Side-chain replacements in a nanobody against a Conexibacter sigma-70-like protein

The target, a sigma-70-like protein from Conexibacter or possibly one domain of it, had this sequence: MQVASEQEQVDEGEERVASLVERGLFASALEFYGAAGAAIDCGGSEKPALRLDLDALQAVRAAMGALERRIAIAWGAGLSYERIASITRLELELVELIVRRQRAEPAR

The starting binder was a nanobody of 116 residues: QLQLVESGGGLVQAGGSMRLSCAASGTFSAMFMSWHRQAPGKQRELVAKIVGFGTGYDDSVKGRFTISRDNTKNTVYLQMNSLKVEDTAVYYCAALTIDDGLDFYWGQGTQVTVSS

Backbone model:
Amino acid sequence: MQVASEQEQVDEGEERVASLVERGLFASALEFYGAAGAAIDCGGSEKPALRLDLDALQAVRAAMGALERRIAIAWGAGLSYERIASITRLELELVELIVRRQRAEPAR
Amino acid sequence: QLQLVESGGGLVQAGGSMRLSCAASGTFSAMFMSWHRQAPGKQRELVAKIVGFGTGYDDSVKGRFTISRDNTKNTVYLQMNSLKVEDTAVYYCAALTIDDGLDFYWGQGTQVTVSS
């Protein structure tokens, strides 16, 4: 068993937390895109547009809510807007909007 | 509300090319846009989408169609190359918005007719 220095153990812990934050963020982005893709697929089979698939839309809302919370967590953990946008593949402007919206409107 | 304006449709010879455009009017920071089509007597089907980590295409158009986004937000294109008679359909732009509620918005559609 190798014993790391206290500084190395702190550094490894910080890397592990950042890695967990990044993995959670990535997973939530994948879930959101999966839900959005499914809703697009379901909506594309219906006409007229007024007949929306409410179950698919609700799934997208839930996944977006989870993603927004993960974005706020990542921002609070010190990730830049650019890093968050890179991990999620969201536009930088949207990431900024989400962070500001979450900070101004406490979680429900 | 979001309004979607398709343009670029029309008549084209088989083997030809055509580019469709879809501009969204309104203030939305995050939209996922897609192209769908409905041939006579068939159900509307997804043609191409931009979602997250890439693009998705129906197998029948892979390698011939390319969906892309303008540097300006809220505009998406469908470049259609090597067109076939079976590509004849009404093409619809669709958008999923996340601002004030998650809704699909549909354009009015634009006719693409591929003649042999």

Residues are numbered sequentially along each chain, not by an antibody scheme. Every structure and ranking here reflects a computed picture of the interface, and none was measured in a laboratory.

The site was mostly helical. Binder F32 in CDR1 and V51 and F53 in CDR2 gathered around target Y33, while binder K49 formed a salt bridge with target D41. CDR3 lay along a largely nonpolar surface that included target F32, A36, I40, V60, M64 and L94. Each variant was made from the best design so far, called the parent, and compared with it.

The first variant carried F53R in CDR2, where the phenyl ring had rested against target F26, L30, Y33 and R89. It ranked far worse, and no reliable pose emerged. A positive charge was probably ill suited to a mostly hydrophobic patch that already had an arginine beside it.

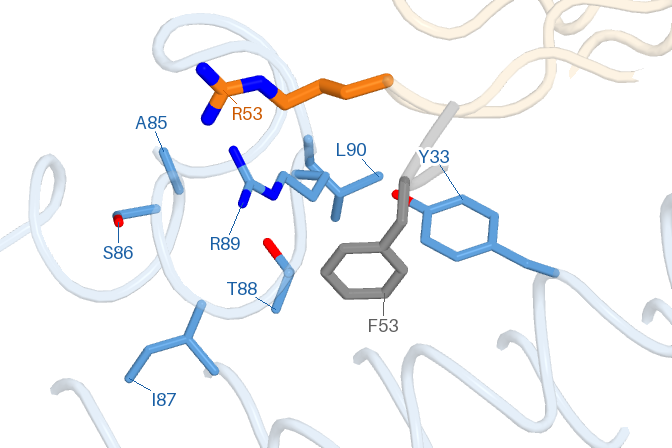
F53R is laid onto the parent's pose near target Y33, R89 and L90, with the old side chain gray, the new one orange and target residues blue. In every panel, a dashed line is a polar contact in that particular model; the description keeps to bonds found in a majority of the models.

F53M changed the same ring and was paired with F104Q in CDR3, where phenylalanine had touched target I40 and G43. The pair ranked worse and could not be placed with confidence. Two aromatic contacts had gone together, so either loss might have been responsible.

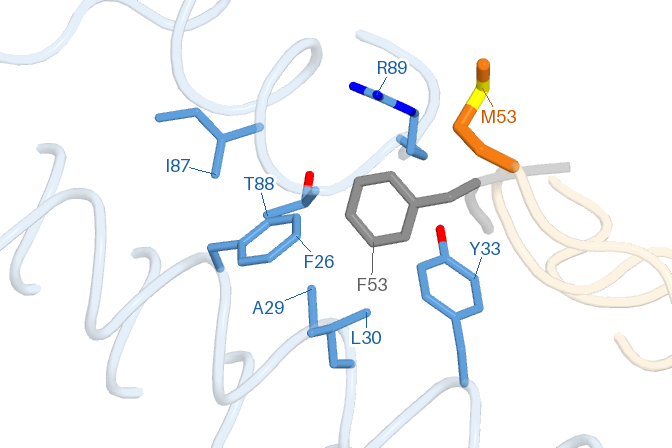
F53M is shown with target F26, L30, Y33 and R89.

G52I added a branched side chain to a CDR2 glycine that had only grazed target Y33 and R89. The ranking was far worse, with no dependable pose. There may have been no room for isoleucine, or the loop may have needed a backbone shape that favors glycine.

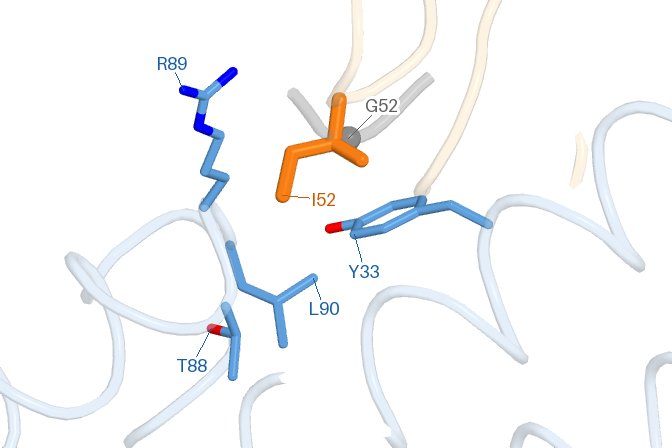
G52I is shown beside target Y33, T88, R89 and L90.

F32W and K49R enlarged two binder residues, the ring that lay against target F32 and Y33 and the lysine paired with target D41. This variant ranked far worse, and its placement was uncertain. Both replacements preserved chemical class, which suggested a problem of size or shape at one or both positions.

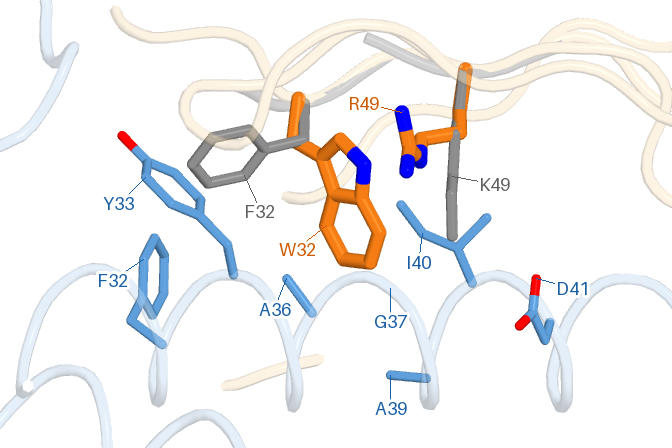
F32W and K49R are laid onto the parent's pose near target F32, Y33, I40 and D41.

S29T altered a CDR1 serine that brushed target E91, L94 and L97, and G52S accompanied it at the glycine near target Y33 and R89. Together they ranked far worse and gave no trustworthy pose. A need for glycine at position 52 would explain both this result and that of G52I, although S29T could have contributed.

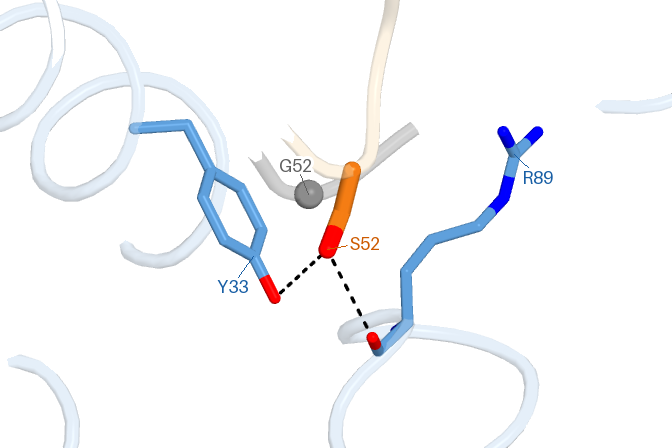
G52S is shown with target Y33 and R89.

D103E lengthened an acidic CDR3 residue that had no consistent partner on the target. The ranking was essentially unchanged, and the parent was kept. Glutamate found no partner either, so the extra methylene presumably mattered little.

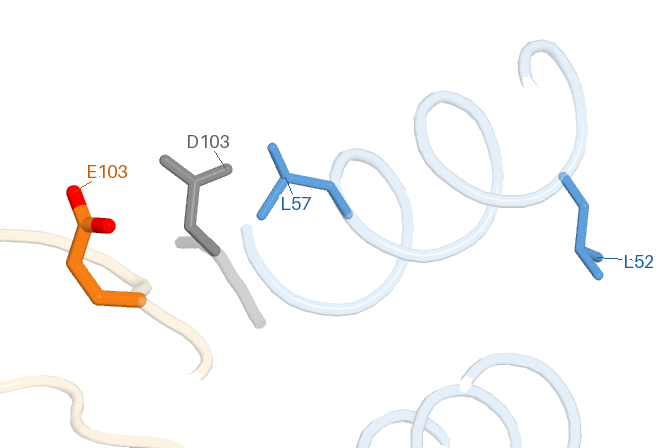
D103E is shown with target L52 and L57.

S29F and S34M put larger, nonpolar groups on two CDR1 serines, the first lightly touching target E91, L94 and L97 and the second target I40. The variant ranked worse. No pose was reliable enough to show why, though crowding at either position was possible.

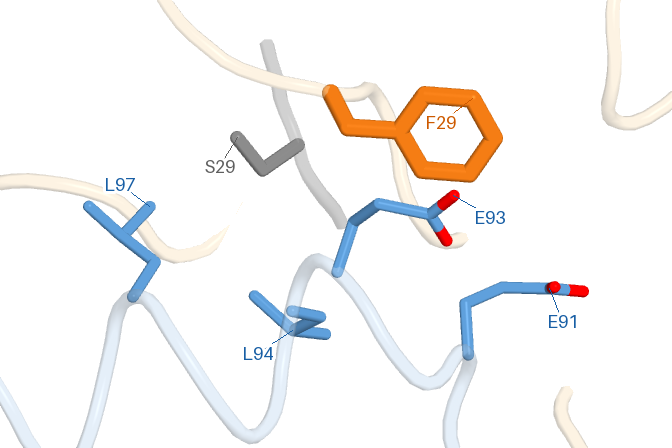
S29F is shown near target E91, E93, L94 and L97.

F32A removed the binder ring that met target F32 and Y33. It ranked about level with the parent and was not carried forward. The alanine and binder S34 now touched target I40, and binder M31 reached target F32 and L94 as binder A30 left L94. These neighbors may have compensated for the missing ring.

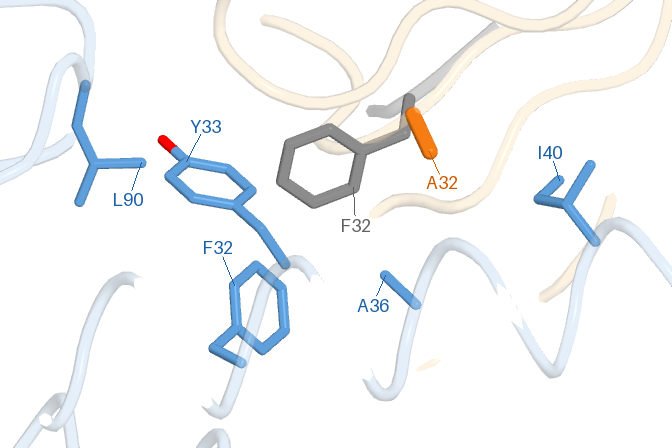
Binder F32A is shown with target F32, Y33, A36 and I40.

I98Y replaced a CDR3 isoleucine that sat against target F32, M64 and L94. This variant ranked better and became the parent. Tyrosine contacted target M64, E68, L94, L97 and I98 and formed a hydrogen bond to E68. Binder M31 also settled against target F32, M64 and L94, while binder A30 and L96 drew back from target L94 and A36, respectively. The likely advantage was a side chain that could cover nonpolar surface and offer a hydroxyl to an acid at its edge.

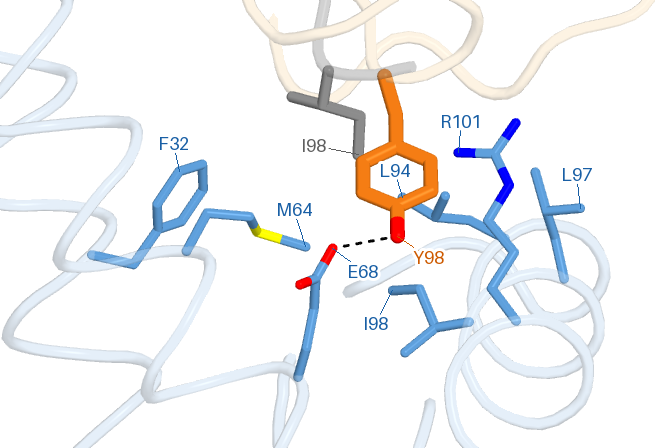
Binder I98Y is shown among target F32, M64, E68, L94, L97 and I98.

S29M changed a serine that, in the new parent, rested on target E91 and L94. The ranking hardly moved, and serine was retained. Methionine lay against target E93 and L94 in a shifted pose, and binder Y98 gained a hydrogen bond to target R101. One arrangement had apparently been traded for another of similar value.

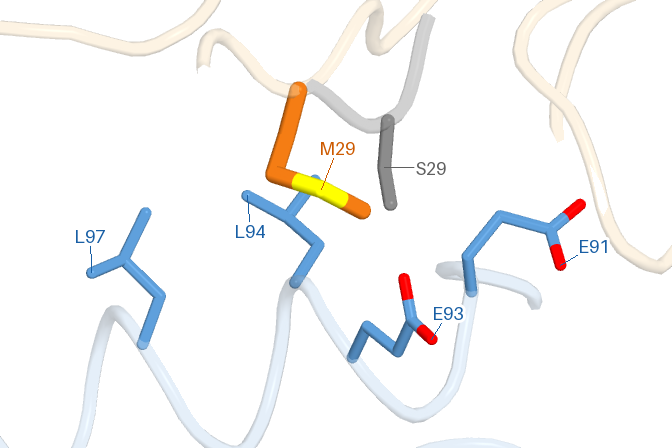
S29M is shown with target E91, E93, L94 and L97.

T55I made a CDR2 threonine nonpolar at a position with no lasting target contact. It ranked about the same and was set aside. Isoleucine also stayed clear of the target, so it probably had nothing to bury itself against.

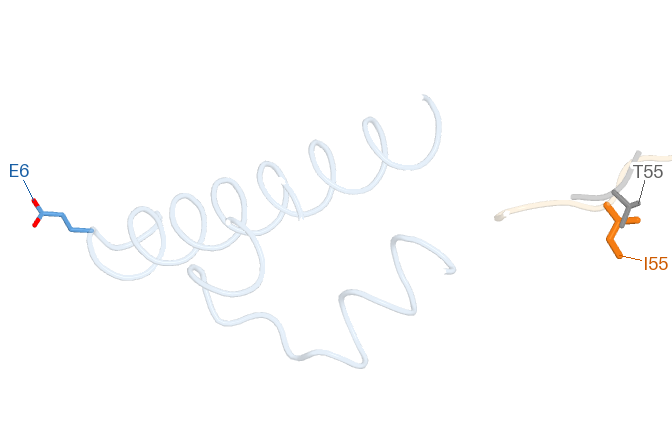
T55I is shown with target E6.

T55Y put an aromatic ring at that same unengaged position. Again the variant ranked alongside the parent, which stayed in place. Even tyrosine formed no steady contact, suggesting that position 55 lay outside the working interface.

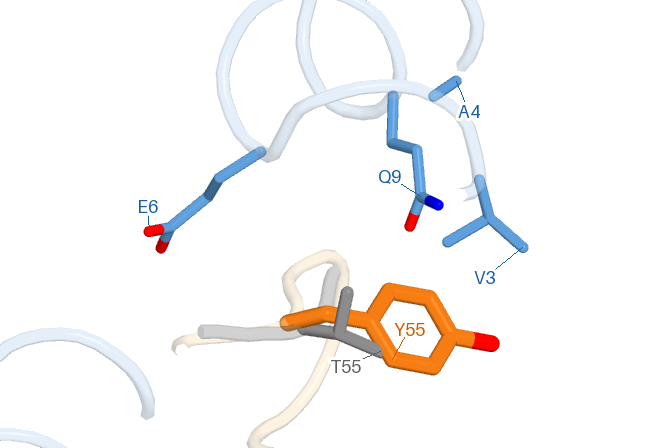
T55Y is shown with target V3, A4, E6 and Q9.

D99W replaced a CDR3 aspartate that skimmed target L97 and R101. There was no appreciable change in rank, and the replacement was dropped. Tryptophan made no persistent contact, and binder M31 lost touch with target M64. Neither charge nor bulk seemed important at position 99.

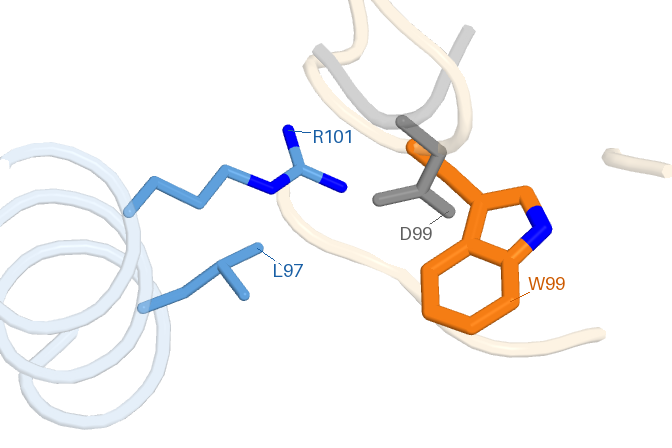
D99W is shown near target L97 and R101.

L96D introduced an acid in CDR3 where leucine lay in light contact with target F32, A36 and V60. The variant ranked far worse and had no well-defined pose. A carboxylate among those residues would probably shed water without gaining a polar partner, a cost that can arise even where the original contact is slight.

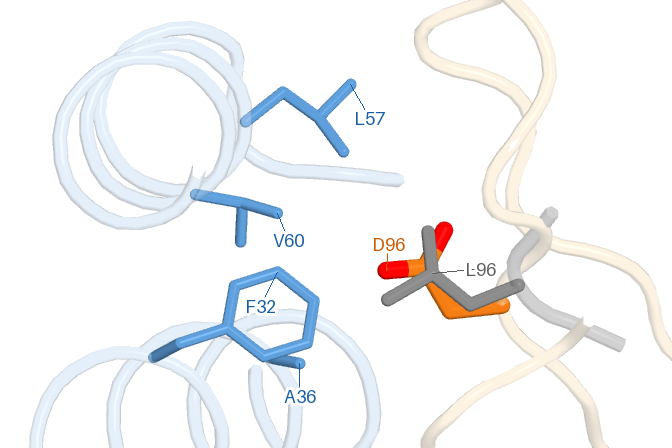
L96D is shown with target F32, A36, L57 and V60.

K49T shortened the CDR2 lysine, which in this parent only brushed target G37, I40 and D41, and Y57L replaced a tyrosine with no regular target contact. The combination ranked worse, leaving the pose unresolved. Loss of the positive charge near target D41 was a plausible cause, but binder Y57 might also have supported the nanobody's own structure.

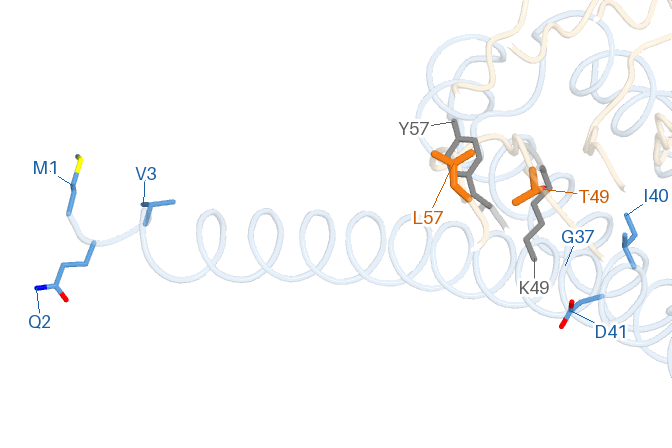
K49T and Y57L are shown with target M1, Q2, V3, G37, I40 and D41.

F53G removed the ring from target F26, L30, Y33 and R89, and came with T55I at the noncontacting threonine. This pair ranked worse, with no convincing placement. Because T55I alone had been neutral in the same parent, the glycine was the likelier cause.

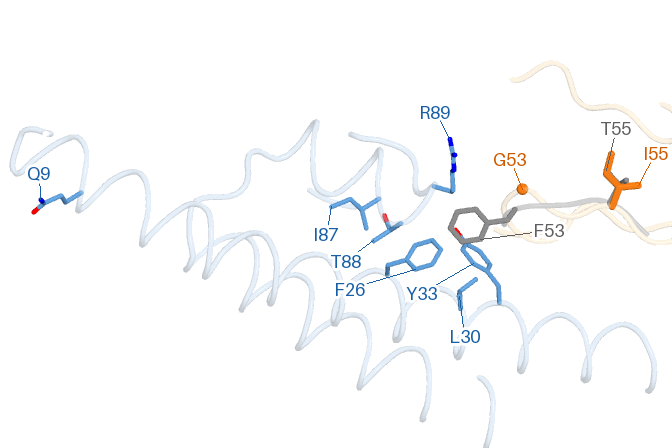
F53G and T55I are shown with target Q9, F26, L30, Y33 and R89.

L102I moved the branch point of a CDR3 side chain that contacted target V60, R61 and M64, at a position with a backbone hydrogen bond to R61. It ranked far better and became the parent, with Y98 retained. Isoleucine kept the same contacts, but the pose shifted. Binder Y98 met target F32, binder D100 formed a salt bridge with target R101, and binder F104 reached target G43, while binder M31 left target F32, M64 and L94. Branching nearer the backbone may have seated the whole loop more favorably, since the residue's own partners did not explain the gain.

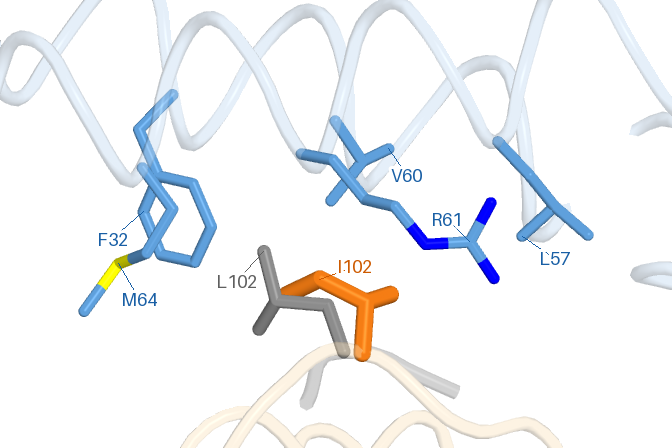
L102I is shown among target F32, L57, V60, R61 and M64.

F53G was then made alone in this parent, where the ring still lay against target F26, L30, Y33 and R89. It ranked far worse and yielded no reliable pose. Glycine removed the side-chain packing and, next to binder G52 and G54, probably left CDR2 too flexible.

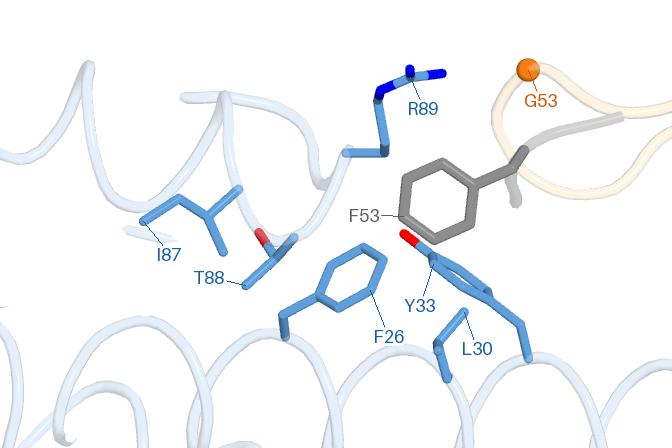
F53G is laid onto the parent's pose near target F26, L30, Y33 and R89.

A30R extended a CDR1 alanine that just reached target L94, while F53P replaced the ring touching target F26, L30, Y33 and R89. The variant ranked better, and both replacements were kept. Arginine lay against target E91 and L94, though without a salt bridge, and proline retained only target Y33 and R89. Proline may have stiffened the glycine-rich loop while preserving some packing, or arginine may have outweighed a loss at position 53. Neither was tested alone.

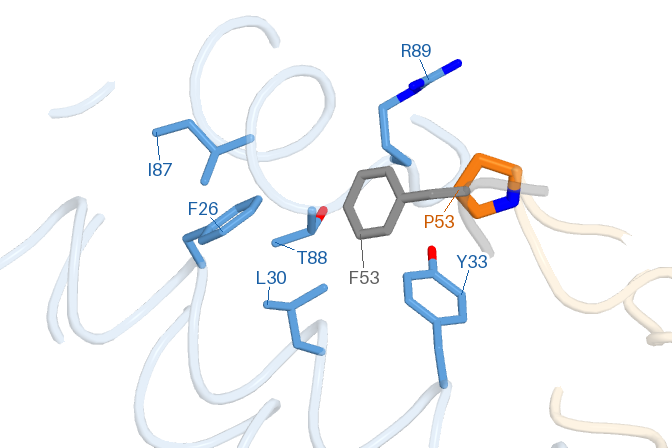
F53P is shown with target F26, L30, Y33 and R89.

The best design overall carried A30R, F53P, I98Y and L102I, ranked far better than the start and had a confidently predicted interface: QLQLVESGGGLVQAGGSMRLSCAASGTFSRMFMSWHRQAPGKQRELVAKIVGPGTGYDDSVKGRFTISRDNTKNTVYLQMNSLKVEDTAVYYCAALTYDDGIDFYWGQGTQVTVSS

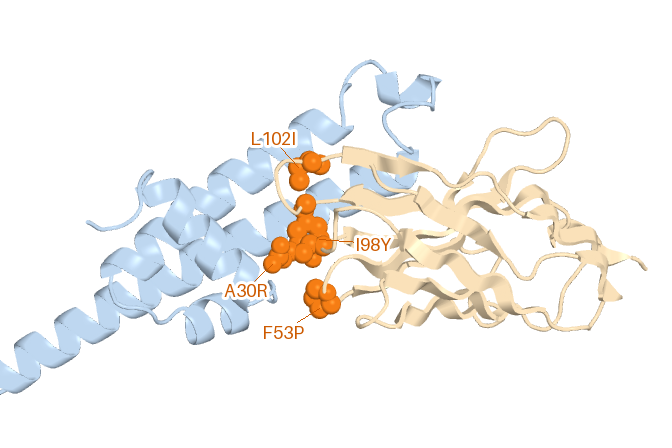
The final complex is shown with the target pale blue, the binder pale orange and the side chains that differ from the start as orange spheres.

For this target, the predictions favored a CDR3 that spread nonpolar side chains across the helices. Binder L96, I102 and F104 together covered target A36, I40, L57, V60 and M64, with isoleucine much preferred to leucine at 102. Tyrosine suited position 98, where in the final pose it lay on target F32 and L94 and hydrogen bonded to target E91. Binder K49 and D100 supplied salt bridges to target D41 and R101, and framework H36 and W106 touched target I40 and G43.

Around target Y33, the favored binder had V51, glycine at 52 and a ring at 53, either phenylalanine or, better, proline in company with R30. Single replacements at binder positions 29, 32, 55, 99 and 103 made little difference. The predictions argued most clearly against aspartate at 96, a bulky residue at 52, and arginine or glycine at 53.